Mutating a nanobody against a Flavobacteriales thioredoxin

The target is thiol reductase thioredoxin from Flavobacteriales.

Target sequence: MFVEANADDLKTKIEEHQKVMVQYGATWCGNCKITKPKFKRFSREHEDILFIYVDAEKYPESRQLANVSNLPTFASFKNGKLVEEAQGNKIETIEQVLNAIASN

Starting nanobody, numbered sequentially: QVQLVESGGGLVQAGGTLKLSCAASGSSIIDYLMAWYRQAPGKQRELVASILSDGTTNYADSVKGRFTISKDNAENTLYLRMNSLKPEDTAVYYCKAERWRGNRLVEYWGQGTQVTVSS

A model of the two together, with the target as the first chain:
């Protein structure tokens, strides 16, 4: 399942869902535009995981749940805890972060 | 390139009011996201309030309705008005300025000001 955040509520989302996969981005971020469709494609392959796109400029509380020092940043959460995070624009970066929570 | 200096902390009784200031120098804060964080002894630093460059404000649930963040671009100063203070608000309060340079987040922090709320 893929959603775009419309509020600064990622903390609530990670408490409500066992597995959450996040892309942090921004409207002006060129690399984020490249990675977003790849991120969304993975959501169709993992129906047990909530995939959420978070605007890191608009939603500072959601941003501090991971180390978001560059965009895009990918983060995975399991049982309300950050498990893996990585920055980059390659599909392998998304896979690294996703695979940390996709098993079990 | 941005230097931040907090002031206005001190000892106050529960139910009291304080106004914190964060004077910025080196650059104008008009295009920055400005925020107040606090850290109590033995706890992680937490976001208290933020104000985006467009004026949009956000508050932690624990302070909503009691604290007001504001900034004065002409004075290059960020404020936090704290009403109805509780002992739980005792912490070192830090000012932060951030902006995006390309895809990279650039952050500047102040040194902090102590707020102590006695019962």
């Amino acid at each position: 399942m893929f959603v775009e955040a419309n509020a600064d509520d990622l903390k609530t989302k990670i408490e409500e869902h066992q597995k959450v996969m996040v892309q942090y981005g921004a409207t002006w971020c060129g690399n984020c535009k490249i990675t977003k469709p790849k991120f969304k494609r993975f959501s169709r392959e993992h129906e047990d995981i909530l995939f959420i796109y978070v605007d890191a400029e608009k939603y500072p509380e959601s941003r501090q749940l991971a180390n978001v020092s560059n965009l895009p940043t990918f983060a995975s959460f399991k049982n309300g805890k950050l498990v893996e995070e990585a920055q980059g624009n390659k599909i392998e970066t998304i896979e690294q972060v996703l695979n940390a929570i996709a098993s079990n | 390139q941005v230097q931040l200096v907090e002031s206005g902390g001190g000892l106050v009784q529960a139910g009291g009011t304080l106004k914190l200031s964060c004077a910025a120098s080196g650059s104008s804060i008009i295009d920055y996201l400005m925020a107040w964080y606090r850290q109590a002894p033995g706890k992680q630093r937490e976001l208290v309030a933020s104000i985006l460059s467009d004026g949009t404000t956000n508050y932690a649930d624990s302070v909503k309705g009691r604290f007001t963040i504001s900034k004065d671009n002409a004075e290059n100063t960020l404020y936090l008005r704290m009403n109805s203070l509780k002992p739980e608000d005792t912490a070192v309060y830090y000012c932060k300025a951030e902006r995006w340079r390309g895809n990279r987040l650039v952050e500047y922090w102040g040194q902090g000001t102590q707020v102590t709320v006695s019962s």

All structures and binding effects described here are computed predictions, not measurements.

The first variant is G102L, in the binder's CDR3, where Gly102 only grazes target Trp28. It comes out behind the starting design in the prediction. No reliable binding pose emerges, so contacts cannot explain the result, though the loop may need glycine's backbone flexibility.

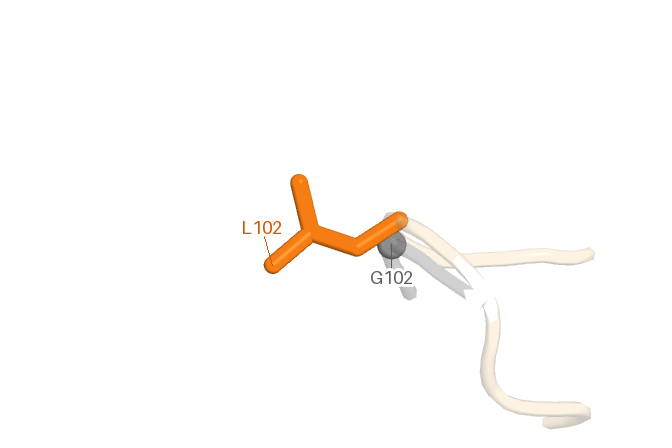
G102L, with the old residue gray and the new one orange; target residues, blue in the close-ups, are too distant to appear here. Each close-up shows one of several predicted models, with close polar atoms joined by dashes; some don't hold up in repeat predictions, and the text doesn't count them.

N103F replaces a CDR3 asparagine that rests against target Leu71 and shares a backbone hydrogen bond with it. The mutation is expected to hurt, and the starting design remains the running best. The variant's placement is uncertain; perhaps a rigid ring fits poorly beside the paired backbones.

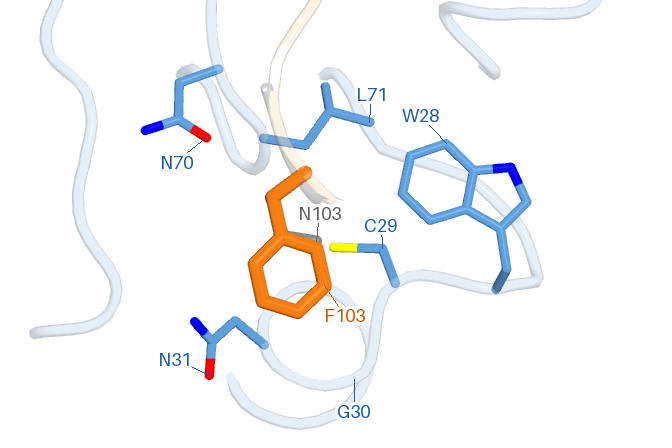
N103F with target Trp28, Cys29, Asn70 and Leu71.

A35F enlarges a CDR1 alanine that has no consistent contact with the target. This is predicted to stabilize the complex, and the variant becomes the running best. Phe35 lies against target Pro60, while binder Leu33 loses its contact with that proline. Aromatic rings pack well on proline, and this one probably spans a gap that alanine leaves open.

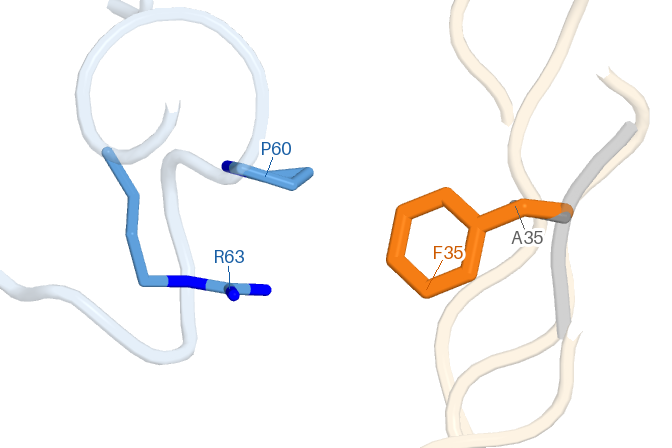
A35F with target Pro60 and Arg63.

On that background, L33D/W100F changes CDR1 and CDR3 together. Leu33 touches target Glu57, and Trp100 lies against target Trp28, Ala56, Glu57 and Leu71. The pair comes out far ahead in the prediction, and both mutations are carried forward. Asp33 forms a salt bridge with target Arg63, while Phe100 keeps the tryptophan's partners and adds Arg63. Elsewhere, binder Phe35 gains packing and Lys96 a hydrogen bond with target Gln64, and binder Asn58 meets target Glu61. Charge pairing and a smaller ring may seat the nanobody more snugly, but this variant cannot separate their contributions.

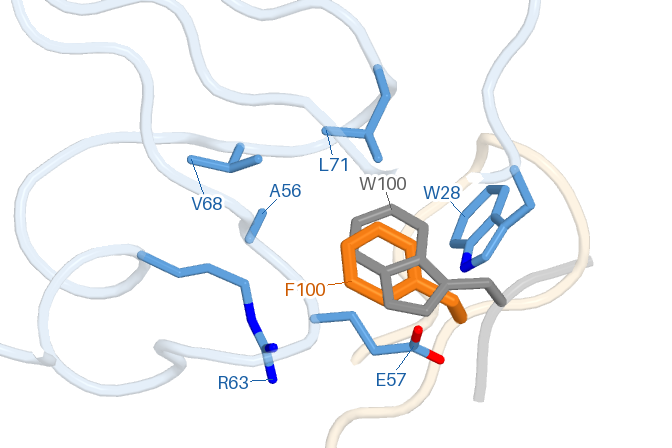
W100F with target Trp28, Ala56, Glu57, Arg63 and Leu71.

L105G removes a CDR3 side chain that contacts target Arg63, Val68 and Ser69, at a position whose backbone pairs with Ser69. It is predicted to be severely damaging relative to the new running best. The model finds no dependable pose. Glycine probably both gives up the packing and loosens the backbone that makes the hydrogen bond.

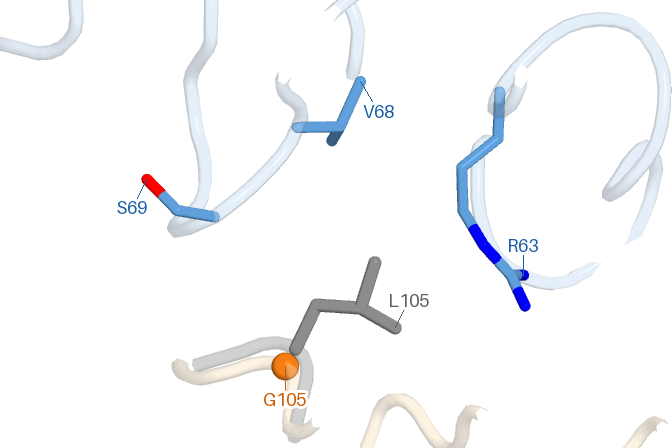
L105G overlaid on the earlier design's pose, with target Arg63, Val68 and Ser69.

D33W puts tryptophan in place of the CDR1 aspartate paired with target Arg63. Affinity is expected to fall sharply. Trp33 touches target Glu57, but the salt bridge is gone, as are the contacts of binder Phe35 and Glu98 with target Gln64 and of binder Asn58 with target Glu61. Bulk appears to be a poor substitute for the charge pair.

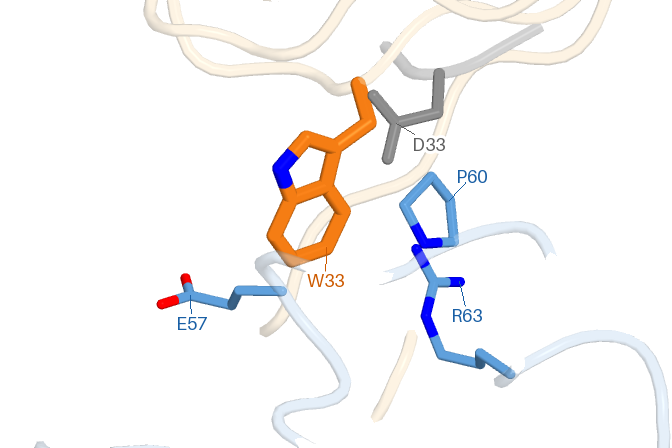
D33W with target Glu57, Pro60 and Arg63.

F35L swaps the CDR1 ring resting on target Gln64 for a branched side chain. The variant falls far behind the running best in the prediction and has no trustworthy pose. Since alanine and leucine both fare worse than phenylalanine, the site seems to need the ring's reach or flat face.

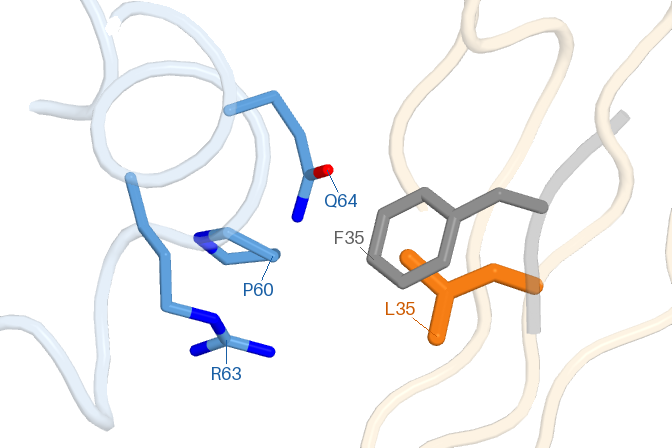
F35L with target Pro60, Arg63 and Gln64.

D33S/G102V alters both the aspartate that pairs with target Arg63 and the glycine that brushes target Trp28. Together the mutations are predicted to destabilize the complex greatly. Ser33 finds no lasting partner, and Val102 still only skims Trp28. Binder Leu52 shifts from target Pro60 to Lys58, while binder Phe35 and Asn58 lose their packing on target Gln64 and Glu61. The missing salt bridge is a likely cause, although valine may contribute.

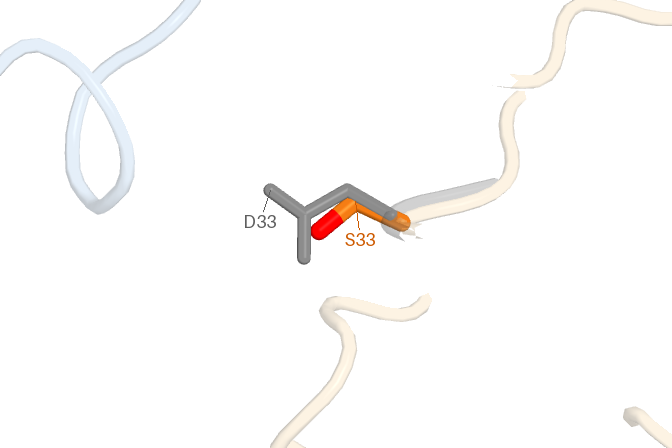
D33S, with the old binder overlaid on the new pose and no target residue near enough to draw.

D33E/F100L lengthens the acid facing target Arg63 and replaces the ring lying against target Trp28, Ala56, Glu57, Arg63 and Leu71. This is expected to hurt badly, and no clear pose results. Keeping the negative charge is evidently not enough here: glutamate may be too long, leucine may cover the patch poorly, or both.

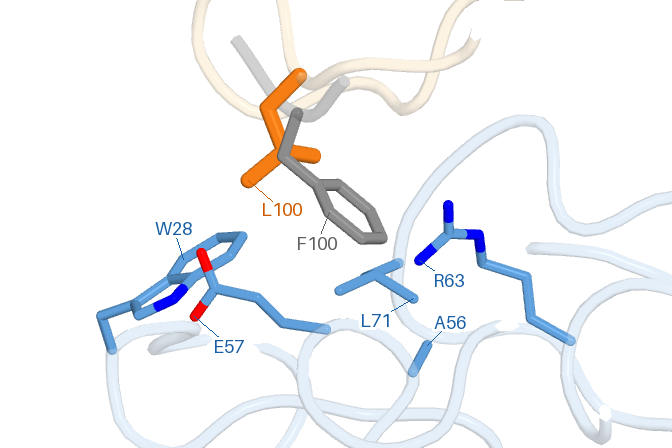
F100L overlaid on the earlier design's pose, with target Trp28, Ala56, Glu57, Arg63 and Leu71.

L105K puts a positive charge where CDR3 leucine touches target Arg63, Val68 and Ser69. It comes out behind in the prediction. Lys105 retains the packing on Val68 and Ser69 and the backbone bond, but loses Arg63, against which binder Glu98 now packs. Lysine's hydrocarbon stem can probably do part of leucine's job, while its charge is unwelcome beside an arginine.

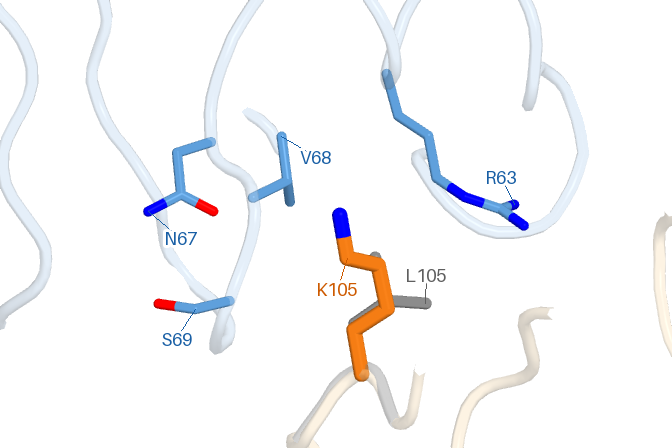
L105K with target Arg63, Asn67, Val68 and Ser69.

E98G/N103Y makes two changes in CDR3. Glu98 has a salt bridge to target Arg63 and a hydrogen bond to target Gln64, and Asn103 pairs with the backbone of target Leu71. The combination is predicted to be highly damaging, and the binding arrangement is unresolved. Losing the glutamate's polar contacts is a plausible reason, but tyrosine may share the blame, given the earlier result with phenylalanine at 103.

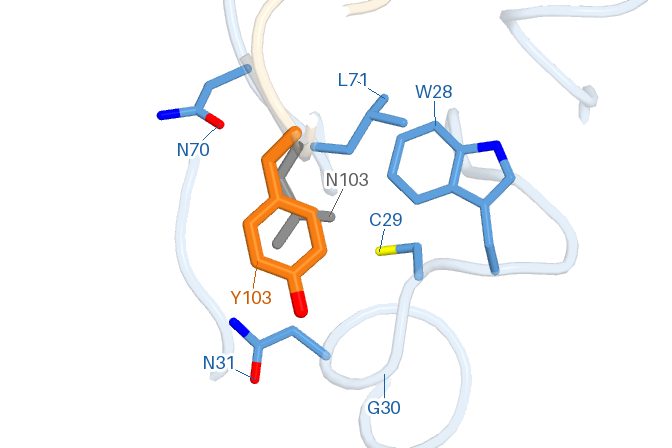
N103Y with target Trp28, Cys29, Asn70 and Leu71.

K96M replaces the lysine at the base of CDR3 that hydrogen bonds to target Gln64. The mutation is expected to reduce affinity greatly. There is no reliable pose to inspect, but methionine is similar in shape and lacks the amino group, which suggests that the charged, hydrogen-bonding tip matters.

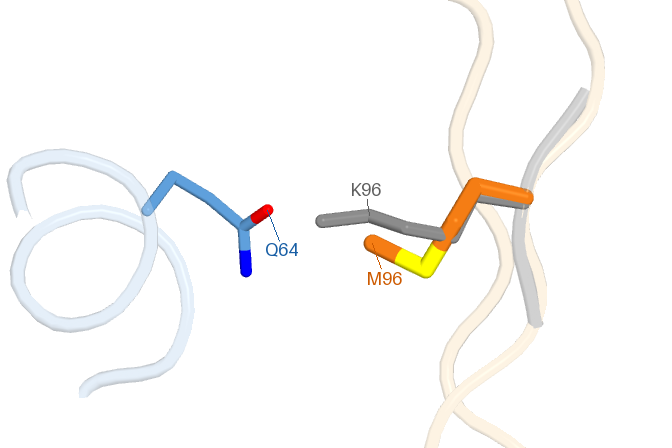
K96M overlaid on the earlier design's pose, with target Gln64.

N103R brings a long, basic side chain to the CDR3 position whose backbone bonds to target Leu71. The prediction puts it behind the running best. Arg103 keeps that bond, adds another to the Leu71 backbone, and touches target Cys29 and Leu71, but neighboring binder Arg104 loses its backbone hydrogen bond to target Asn70. The added contacts may come at the cost of the loop's fit.

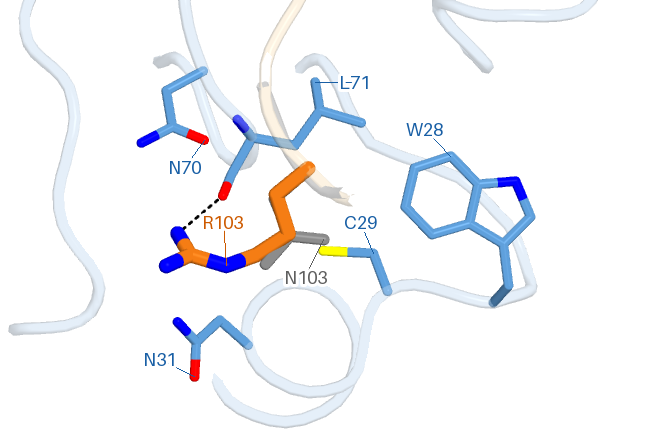
N103R with target Trp28, Cys29, Asn70 and Leu71.

S50D/E98Q changes a CDR2 serine that hydrogen bonds to target Glu61, along with the glutamate that engages target Arg63 and Gln64. The variant comes out far behind in the prediction, with no settled pose. Asp50 may repel Glu61, and neutral Gln98 cannot form a salt bridge; either or both could be responsible.

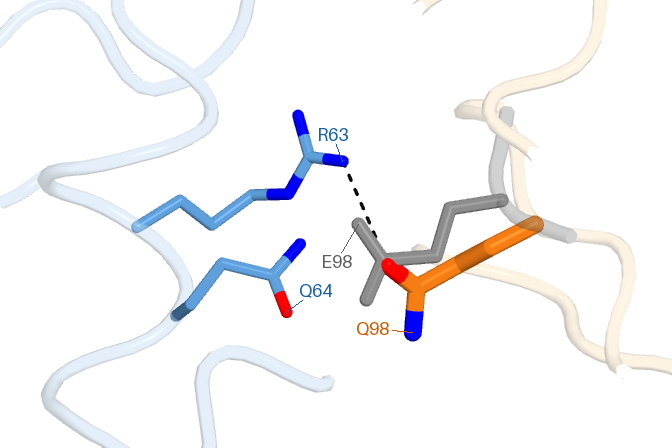
E98Q with target Arg63 and Gln64.

F100Y adds a hydroxyl to the CDR3 ring that contacts target Trp28, Ala56, Glu57, Arg63 and Leu71. It is predicted to destabilize the complex severely. The pose is too uncertain to show why, but the hydroxyl may be crowded or buried without a hydrogen-bonding partner.

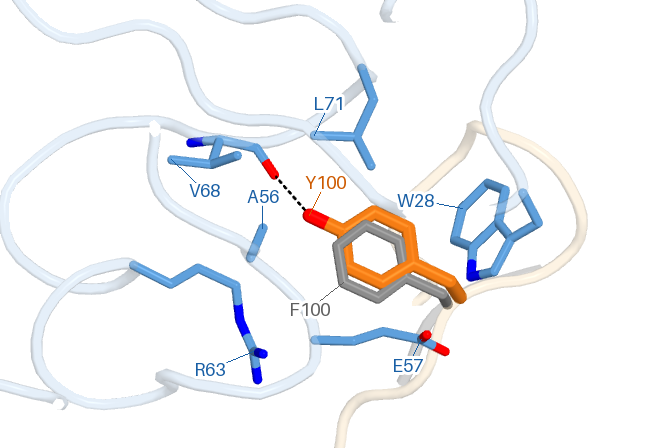
F100Y with target Trp28, Ala56, Glu57, Arg63 and Leu71.

N103S shortens the asparagine whose backbone pairs with target Leu71. It is predicted to be tolerated, with essentially no change, so the running best keeps Asn103. Ser103 preserves the backbone pairing and hydrogen bonds to target Asn70. This position seems to work mainly through its backbone, with a small polar side chain being sufficient.

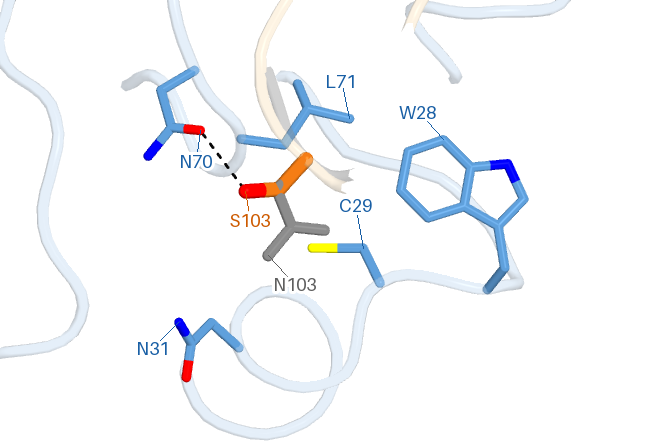
N103S with target Trp28, Cys29, Asn70 and Leu71.

L52K replaces a CDR2 leucine resting on target Pro60. The mutation is expected to enhance affinity, and the variant becomes the running best. Lys52 keeps the proline contact and also lies against target Lys58. Two lysines cannot form a salt bridge, so the gain may come from the longer stem's extra packing.

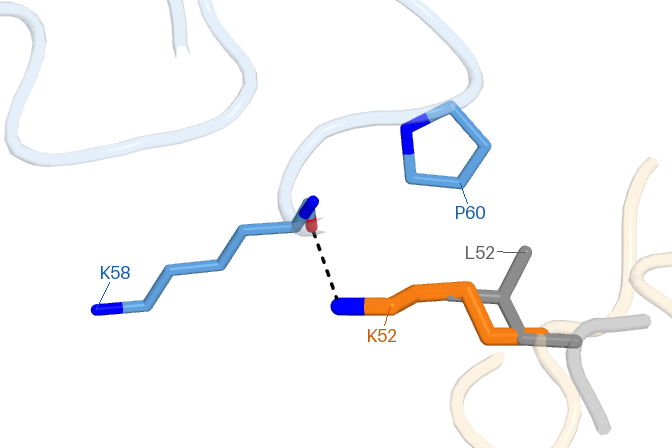
L52K with target Lys58 and Pro60.

The best design overall is L33D/A35F/L52K/W100F, which comes out far ahead of the start in the prediction and has a confidently modelled interface.

Final sequence: QVQLVESGGGLVQAGGTLKLSCAASGSSIIDYDMFWYRQAPGKQRELVASIKSDGTTNYADSVKGRFTISKDNAENTLYLRMNSLKPEDTAVYYCKAERFRGNRLVEYWGQGTQVTVSS

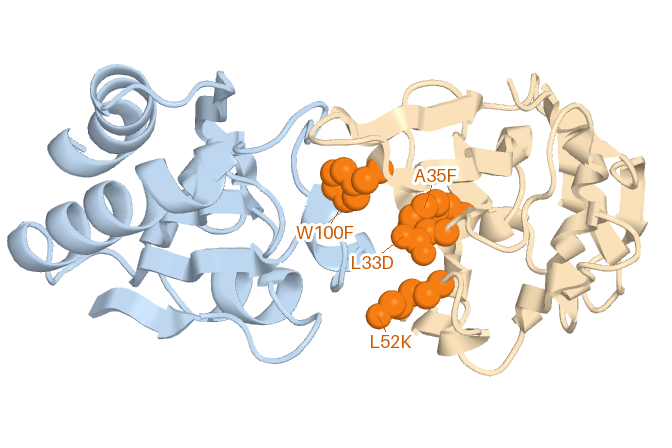
The final complex, with the target pale blue, the binder pale orange and the mutated side chains as orange spheres.

Against this target, the predictions favor a binder built around target Arg63 and Gln64. Binder Asp33 and Glu98 supply negative charge to the arginine, while binder Tyr37, Lys96 and Glu98 hydrogen bond to the glutamine. Around that polar center, the preferred side chains are phenylalanine at 35 against target Pro60 and Gln64, phenylalanine at 100 on the patch that includes target Trp28 and Leu71, leucine at 105 beside target Val68, and lysine at 52 along target Lys58 and Pro60. The backbone of binder residues 103 to 105 bonds to target Ser69, Asn70 and Leu71, and a small polar residue suits 103.

The predictions argue against bulky residues at 33, 102 and 103, leucine at 35, methionine at 96, tyrosine at 100, and glycine or lysine at 105. Removing the charge at 98 or placing an acid at 50, next to target Glu61, also looks risky, although those mutations appear only in combinations.